# A minibinder against a HicB-like antitoxin

The target, a HicB-like antitoxin domain-containing protein from Pseudomonadota: MFLYIAIHKDAETGYGVTVPSLPGCFSYGNTLNQAIEEVKQAILFHIEGMLEDGKEPETNQPALETLITNPDYAGAQWFGIEVNIDHLTFKPERFNVSWPKYILNKVDTYVSQTHDTRSNFLAKAALERINRTEQNVGIAK

The starting binder, of 66 residues: ERKAHLIGISRSASRTRALVRLEDGSILEVELDEPPVKPSSPAARLDGDRLTIGDYSFVPIIRRIR

Here is the predicted structure of the unmutated complex.
Amino acid sequence: MFLYIAIHKDAETGYGVTVPSLPGCFSYGNTLNQAIEEVKQAILFHIEGMLEDGKEPETNQPALETLITNPDYAGAQWFGIEVNIDHLTFKPERFNVSWPKYILNKVDTYVSQTHDTRSNFLAKAALERINRTEQNVGIAK
Amino acid sequence: ERKAHLIGISRSASRTRALVRLEDGSILEVELDEPPVKPSSPAARLDGDRLTIGDYSFVPIIRRIR
């Protein structure tokens, strides 16, 4: 996955990194090289959170000329980076399951009331269960 | 007291999360309560259950240790 990143040097914070195609993703470094390397981990972290929330990351980048002229990024140094996301499967996969009807009915009632979907609810519930189990046994991911 | 380094912040509509590298190389994934978008420094430390990032100090929810 290719991304443009904007890096600003501040006297107090060192190097701050923003990712225009991933709003809300921020990274930091004490040196320029550290900031470039650290943002790769921050991007993966942000994308993991998006996938847990049932969202897909934007893969198309704005034209660099558009980014450079945007006053919101005034003073930034611009870089293109490659981040390997192969371990993050963000395309939906379809599969078949057999569940007790009374359980599925409870799920369907709940998601209807909360404006959610069966698929999103079940995926989040599975992740929450896995994360709780890993915390209880001291396994970190 | 353990020294740490802020790797990054991930802000969404529902939550703000952070990655923090500890001096032993382990990485904490934490949930934050309204942290600043731009802390004064990426320098961090963990003192008991209290995490300090720049000038801001929180008791975070630790979601994962990597």

The site comprised a target strand carrying Phe26, Ser27 and Tyr28, its nearby loops, and a helical face running from Gln34 to Asp53. The binder's first strand paired with the target strand through backbone hydrogen bonds. Its second strand lay across the helix, which displayed Phe45 among several acidic side chains.

All structures and binding outcomes described here came from prediction, and none was measured. Each trial mutated the binder and was compared with the reference, the best design up to that point.

## The helical face and the paired strand

For the H5L, A18V, R21Y and R63M variant of trial 1, predicted binding deteriorated. Leu5, in the first strand, could not reproduce the histidine's hydrogen bond to target Gln34. Tyr21, in the second, hydrogen-bonded to target Gln41 but gave up the arginine's salt bridge with target Glu38. Positions 18 and 63 remained peripheral, so the lost polar pairings were the likelier cause.

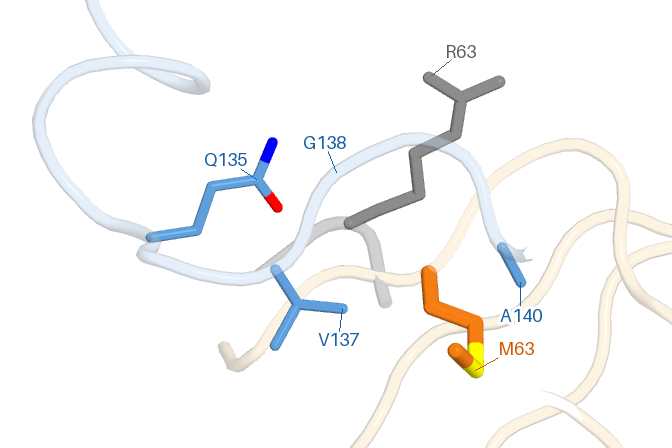
R63M near target Gln135, Val137 and Gly138, with the old side chain gray, the new one orange and target residues blue. Here and below, any dashes link polar atoms that lie close in one sampled model; a bond that most other predictions lack is treated as absent in the text.

In trial 2, the binder with R15E and I65A was predicted to underperform the reference by a wide margin. Arg15, in the second strand, had formed salt bridges with target Glu52 and Asp53. Glutamate found no steady partner and was presumably repelled by that acidic patch. Position 65 made no lasting contact in either form.

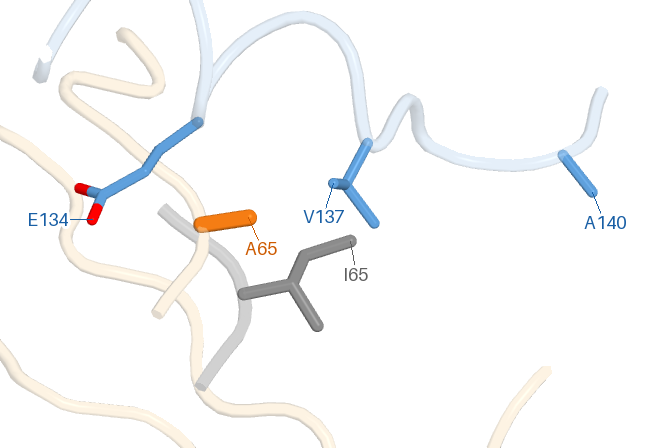
I65A with target Glu134, Val137 and Ala140.

Once A4V and R11I were introduced in trial 3, the modelled interaction strengthened, and both were carried forward. Val4 stayed clear of the target, while Ile11 kept the arginine's backbone hydrogen bond to target Gly24 and its contacts with Gly24 and Phe26. These contacts did not explain the gain, although β-branched residues generally suit strands and may have steadied this one.

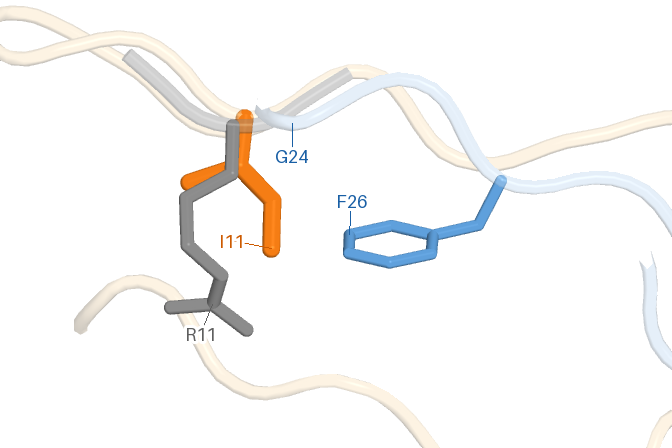
R11I beside target Gly24 and Phe26.

## The first strand and the C-terminal tail

With L6F, A18I, R64K and R66E in trial 4, binding was likely to be much poorer, and the reference stayed. No reliable arrangement of the complex emerged, so the new contacts were unknown. In the reference, Leu6 had rested against target Tyr28 and the terminal Arg66 had paired with target Glu48. Reversing that charge was one plausible cause.

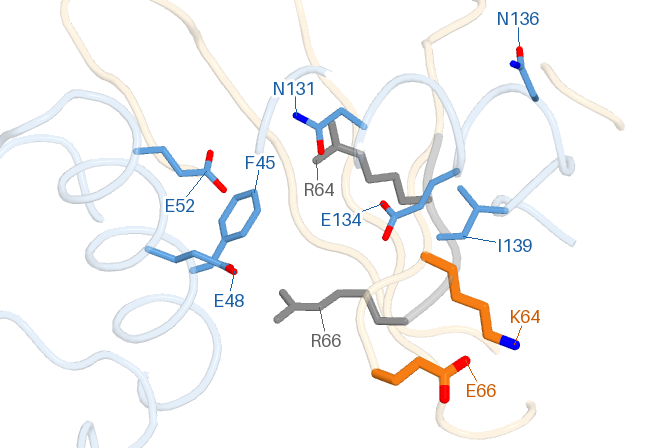
R64K and R66E with target Phe45, Glu48, Glu52 and Asn131.

Predicted affinity after L6V and S41R, in trial 5, stood below that of the reference. Valine still reached target Tyr28, and the loop residue Arg41 met target Gly14 and Tyr28, where serine had only grazed target Thr13. The added contact brought no net benefit, and the reason was unclear.

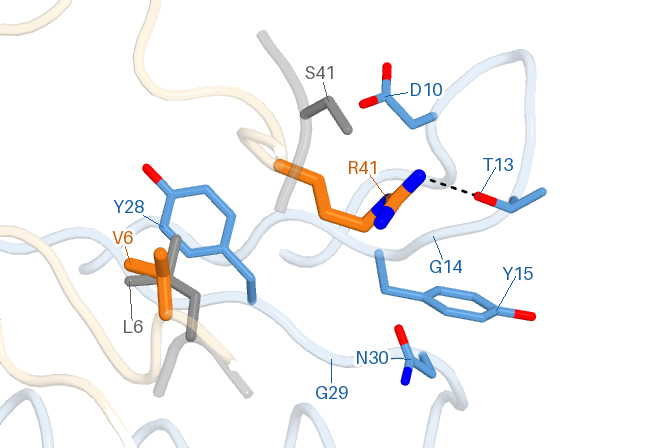
S41R and L6V near target Thr13, Gly14 and Tyr28.

For the I7M, G8L, I11K and K38R variant of trial 6, computed binding deteriorated sharply. Met7 bonded to the backbone of target Tyr28 but lacked the isoleucine's hydrogen bond to Ser27 and contact with Glu38. Leu8 pressed against target Ser27, Gln41, Ala42 and Phe45, where glycine had taken almost no room, and may have crowded the junction of strand and helix. Lys11 lost touch with target Phe26, while Arg38 retained it.

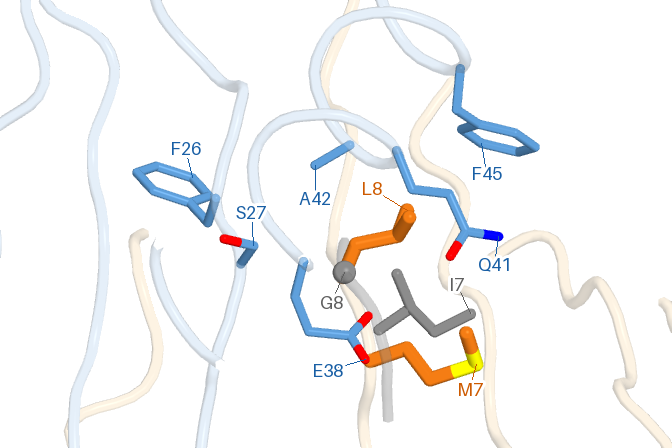
G8L and I7M among target Ser27, Glu38, Gln41, Ala42 and Phe45.

The binder with I7H, L19F, K38R and R66Q, in trial 7, was expected to fall far short of the reference. Its placement on the target was too uncertain to interpret. The mutations had removed the aliphatic Ile7 from beside target Glu38, enlarged the residue facing Phe45 and neutralized the partner of Glu48, any of which could have mattered.

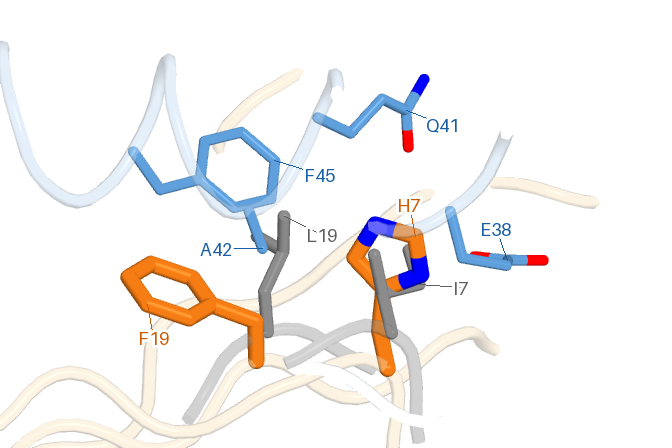
I7H and L19F with target Glu38, Gln41, Ala42 and Phe45.

Once L6A, R15H, R64I and R66L were introduced in trial 8, the predicted interaction weakened greatly. The binder shifted, and none of the new side chains held a steady contact. Ala6 no longer reached target Tyr28, and the salt bridges from positions 15 and 66 disappeared, although binder Arg17 acquired one with target Glu52. Histidine, shorter and mostly uncharged, appeared a poor substitute for arginine at the acidic patch.

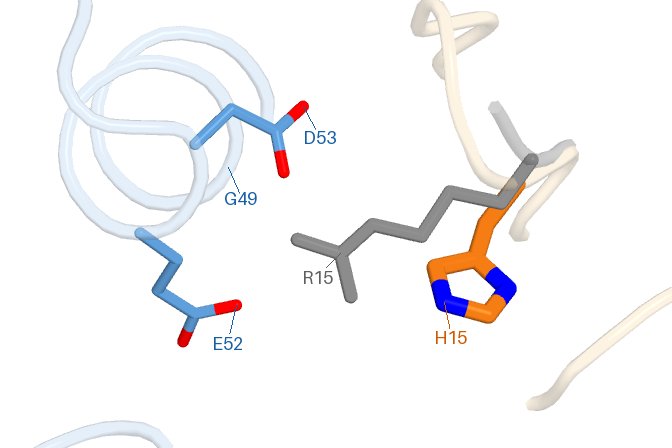
R15H near target Gly49, Glu52 and Asp53.

## Around target Phe45 and His46

With L19M and I62W in trial 9, binding was likely to be poorer. Met19 kept the leucine's contact with target Phe45 and extended to Gln41, while position 62 stayed at the fringe. The contacts offered no clear explanation, though methionine's greater flexibility may have carried a cost.

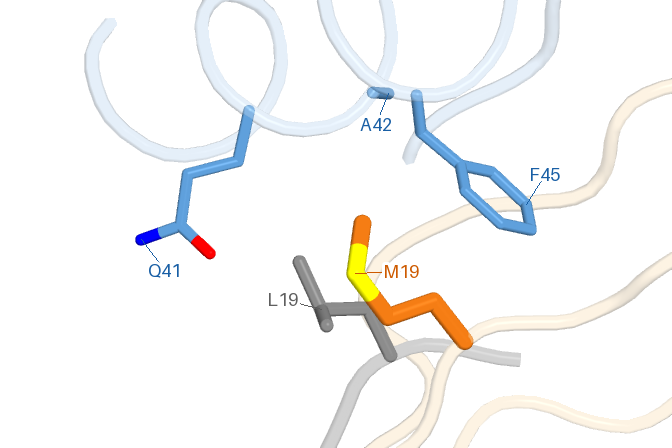
L19M beside target Gln41, Ala42 and Phe45.

Modelled affinity after L6A, I9M, S10A and A18I, in trial 10, stood far below that of the reference. The strand pairing slipped by two residues: binder position 9 now bonded to target Tyr28 instead of Phe26, and position 11 to Phe26 instead of Gly24. Ala6 lost target Tyr28, and Ala10 lacked the hydroxyl that had hydrogen-bonded to target His46. These side chains may have helped set the register.

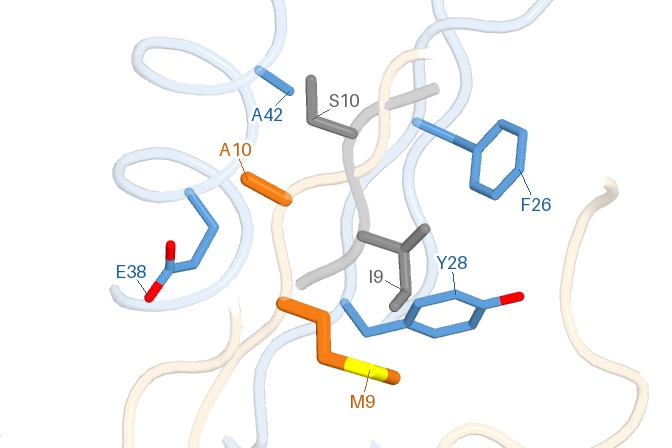
S10A and I9M with target Phe26, Tyr28 and Ala42, the old binder laid onto the new pose.

For the S12M and K38L variant of trial 11, predicted binding improved, making it the new reference. Ser12 had merely brushed target Asp53, whereas methionine lay against His46, Gly49 and Met50, plausibly burying a largely nonpolar patch of the helix. Leu38 gave up the lysine's contact with target Phe26, but nearby binder Ser40 gained a backbone hydrogen bond to target Gly16. Either mutation could have contributed.

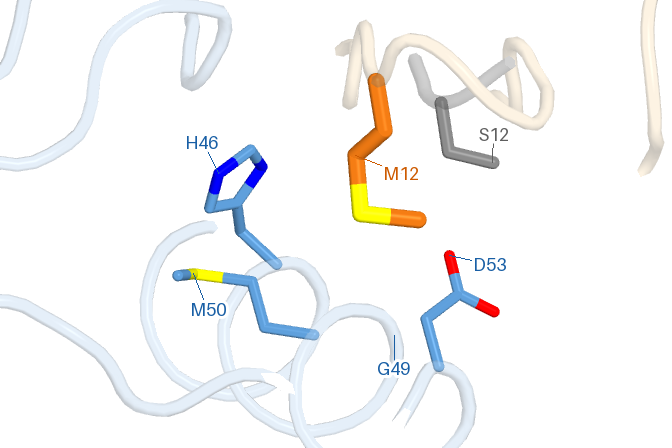
S12M with target His46, Gly49, Met50 and Asp53.

In trial 12, the binder with R17Q, R21Q, E29R and L38Y was predicted to underperform the reference substantially. Gln17 still touched target Phe45 but lost the hydrogen bond to its backbone. Gln21 lost target Glu38 and Gln41, Tyr38 found no partner, and binder Ser40 let go of target Gly16. A new salt bridge between Arg29, in the third strand, and target Glu52 apparently could not compensate.

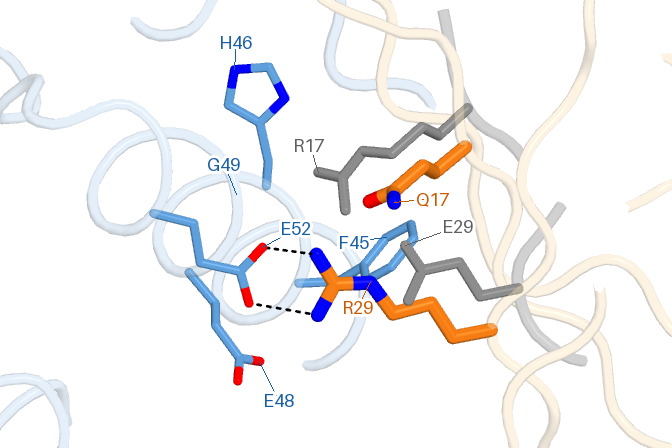
E29R and R17Q near target Phe45, Glu48 and Glu52.

## The aromatic strand and its neighbouring loops

Once I9L and L51A were introduced in trial 13, the computed interaction weakened. Leu9 preserved the backbone pairing with target Phe26 and touched Tyr28 as well. Position 51 lay outside the interface, yet binder Ser40 lost its bond to target Gly16 and binder Arg66 its salt bridge with Glu48. Shortening Leu51 may have loosened the binder's own fold.

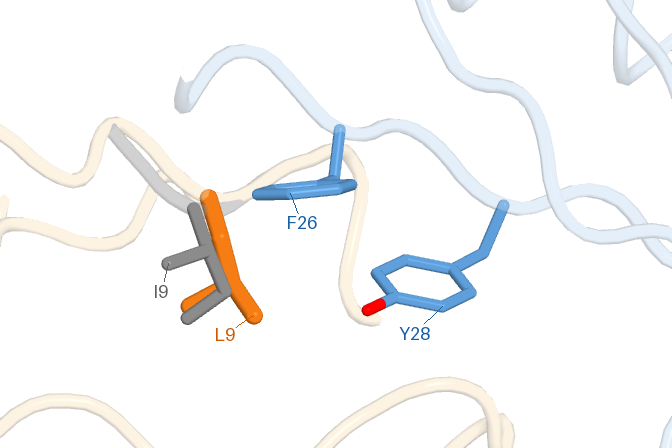
I9L beside target Phe26 and Tyr28.

With I9L, I27Q, S40D and Y56E in trial 14, binding was likely to be better, and this design became the reference. Leu9 again spanned target Phe26 and Tyr28. Gln27, in the third strand, turned a glancing contact with target Gln41 into a hydrogen bond. Asp40 exchanged the serine's bond to target Gly16 for one to Thr13, despite sitting near the like-charged target Asp10. Position 56 stayed out of contact. Because I9L had appeared with opposite outcomes, its companions evidently mattered, although none could be credited alone.

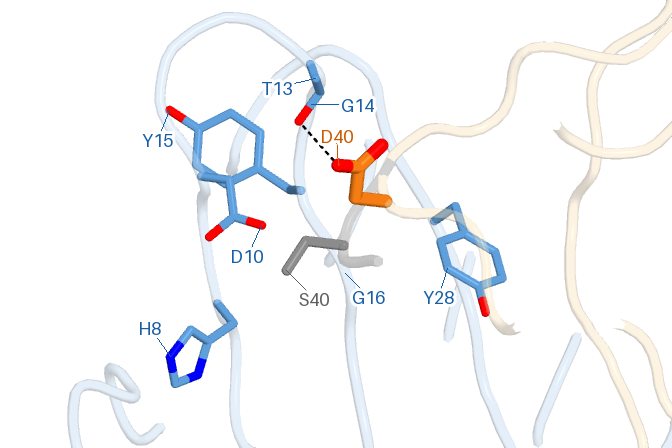
S40D among target Asp10, Thr13, Gly14 and Gly16.

Predicted affinity after R21Q and P42R, in trial 15, stood well below that of the reference. Gln21 again failed to engage target Glu38. Pro42 had nestled against target Tyr28, Gly29 and Asn30, but arginine held none of them. The binder moved, and its Leu38 and Pro39 left the target's aromatic rings, suggesting that the proline had helped position the loop.

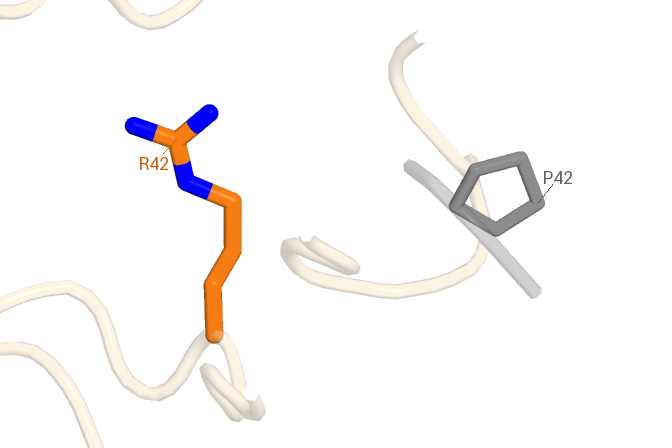
P42R, with the old binder laid onto the new pose and no target residue close enough to be drawn.

For the M12L, D24E, S26D and L38M variant of trial 16, modelled binding deteriorated. Leu12 touched the same helix residues as methionine, and positions 24 and 26 remained out of contact. However, Met38 lost target Phe26, and binder Arg15 lost its links to target Gly49 and Asp53. Branching at position 12 may have disturbed that nearby arginine.

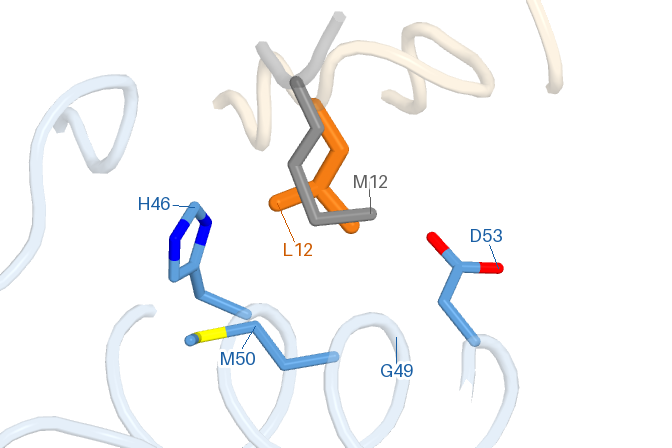
M12L with target His46, Gly49, Met50 and Asp53.

The binder with I7A, I11R, D40E and S41D, in trial 17, was expected to bind far less well than the reference. Ala7 kept its hydrogen bond to target Ser27 but lost the Tyr28 backbone pairing and the Glu38 contact. Arg11 retained its position's contacts, while Glu40 and Asp41 both met target Thr13. Lost bulk at position 7 was a plausible cause, as was extra negative charge near target Asp10.

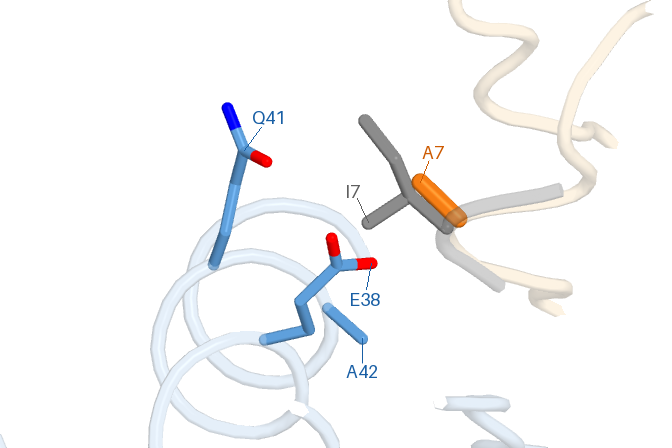
I7A near target Glu38, Gln41 and Ala42.

Once L38K and P42S were introduced in trial 18, the predicted interaction weakened markedly. Lys38 did not keep the leucine's contact with target Phe26. Ser42 retained target Tyr28 but lost Gly29 and Asn30, and binder Pro39 slid from Tyr28 to Phe26. As with arginine at position 42, the loop seemed to miss the proline's rigid ring.

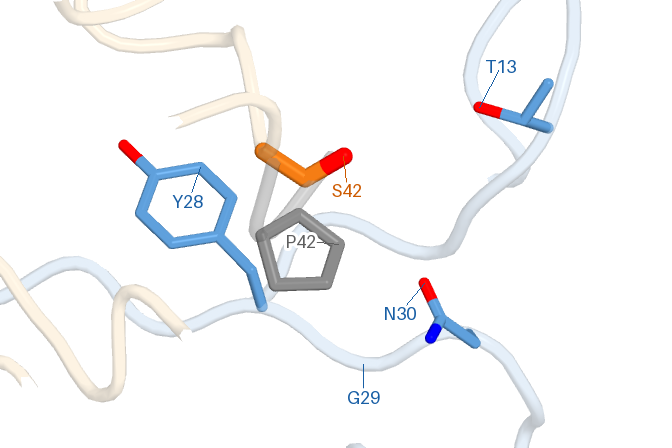
P42S with target Tyr28, Gly29 and Asn30.

## The interface as a whole

The best design came from trial 14 and carried A4V, I9L, R11I, S12M, I27Q, K38L, S40D and Y56E. It was predicted to bind far better than the starting binder, with a confidently modelled interface.

Its sequence: ERKVHLIGLSIMASRTRALVRLEDGSQLEVELDEPPVLPDSPAARLDGDRLTIGDESFVPIIRRIR

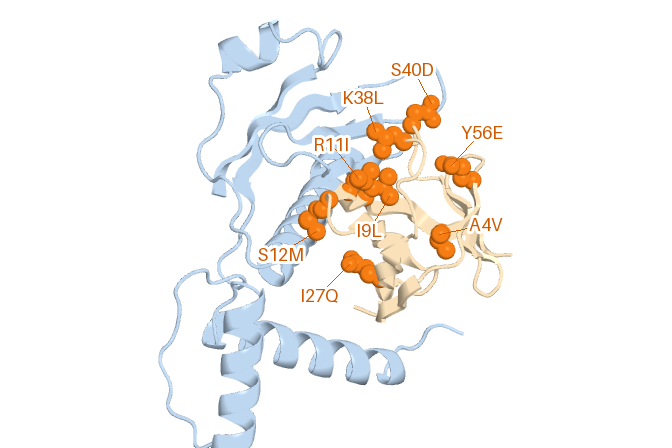
The final complex, with the target pale blue, the binder pale orange and side chains that differ from the start as orange spheres.

Since mutations always came in groups, each preference remained an inference. The predictions favored a first strand paired in register with target Gly24 to Tyr28, with aliphatic side chains at binder positions 6, 7, 9 and 11, a small Gly8, and Ser10 bonded to target His46. Along the helix they favored Leu19 against target Phe45, Met12 over the His46, Gly49 and Met50 patch, and the polar Gln27 facing target Gln41.

They also favored long, positive side chains toward the helix's acids: binder Arg21 for Glu38, Arg66 for Glu48, and Arg15 for Glu52 and Asp53, with Arg17 bonding to the Phe45 backbone. In the binder's loop, the preferred combination was the nonpolar Leu38 against target Phe26, Asp40 beside Thr13, and the rigid Pro42 against Tyr28. The changes to avoid were neutralizing or reversing those arginines, shrinking Leu6 or Ile7, adding bulk at position 8, and replacing Pro42.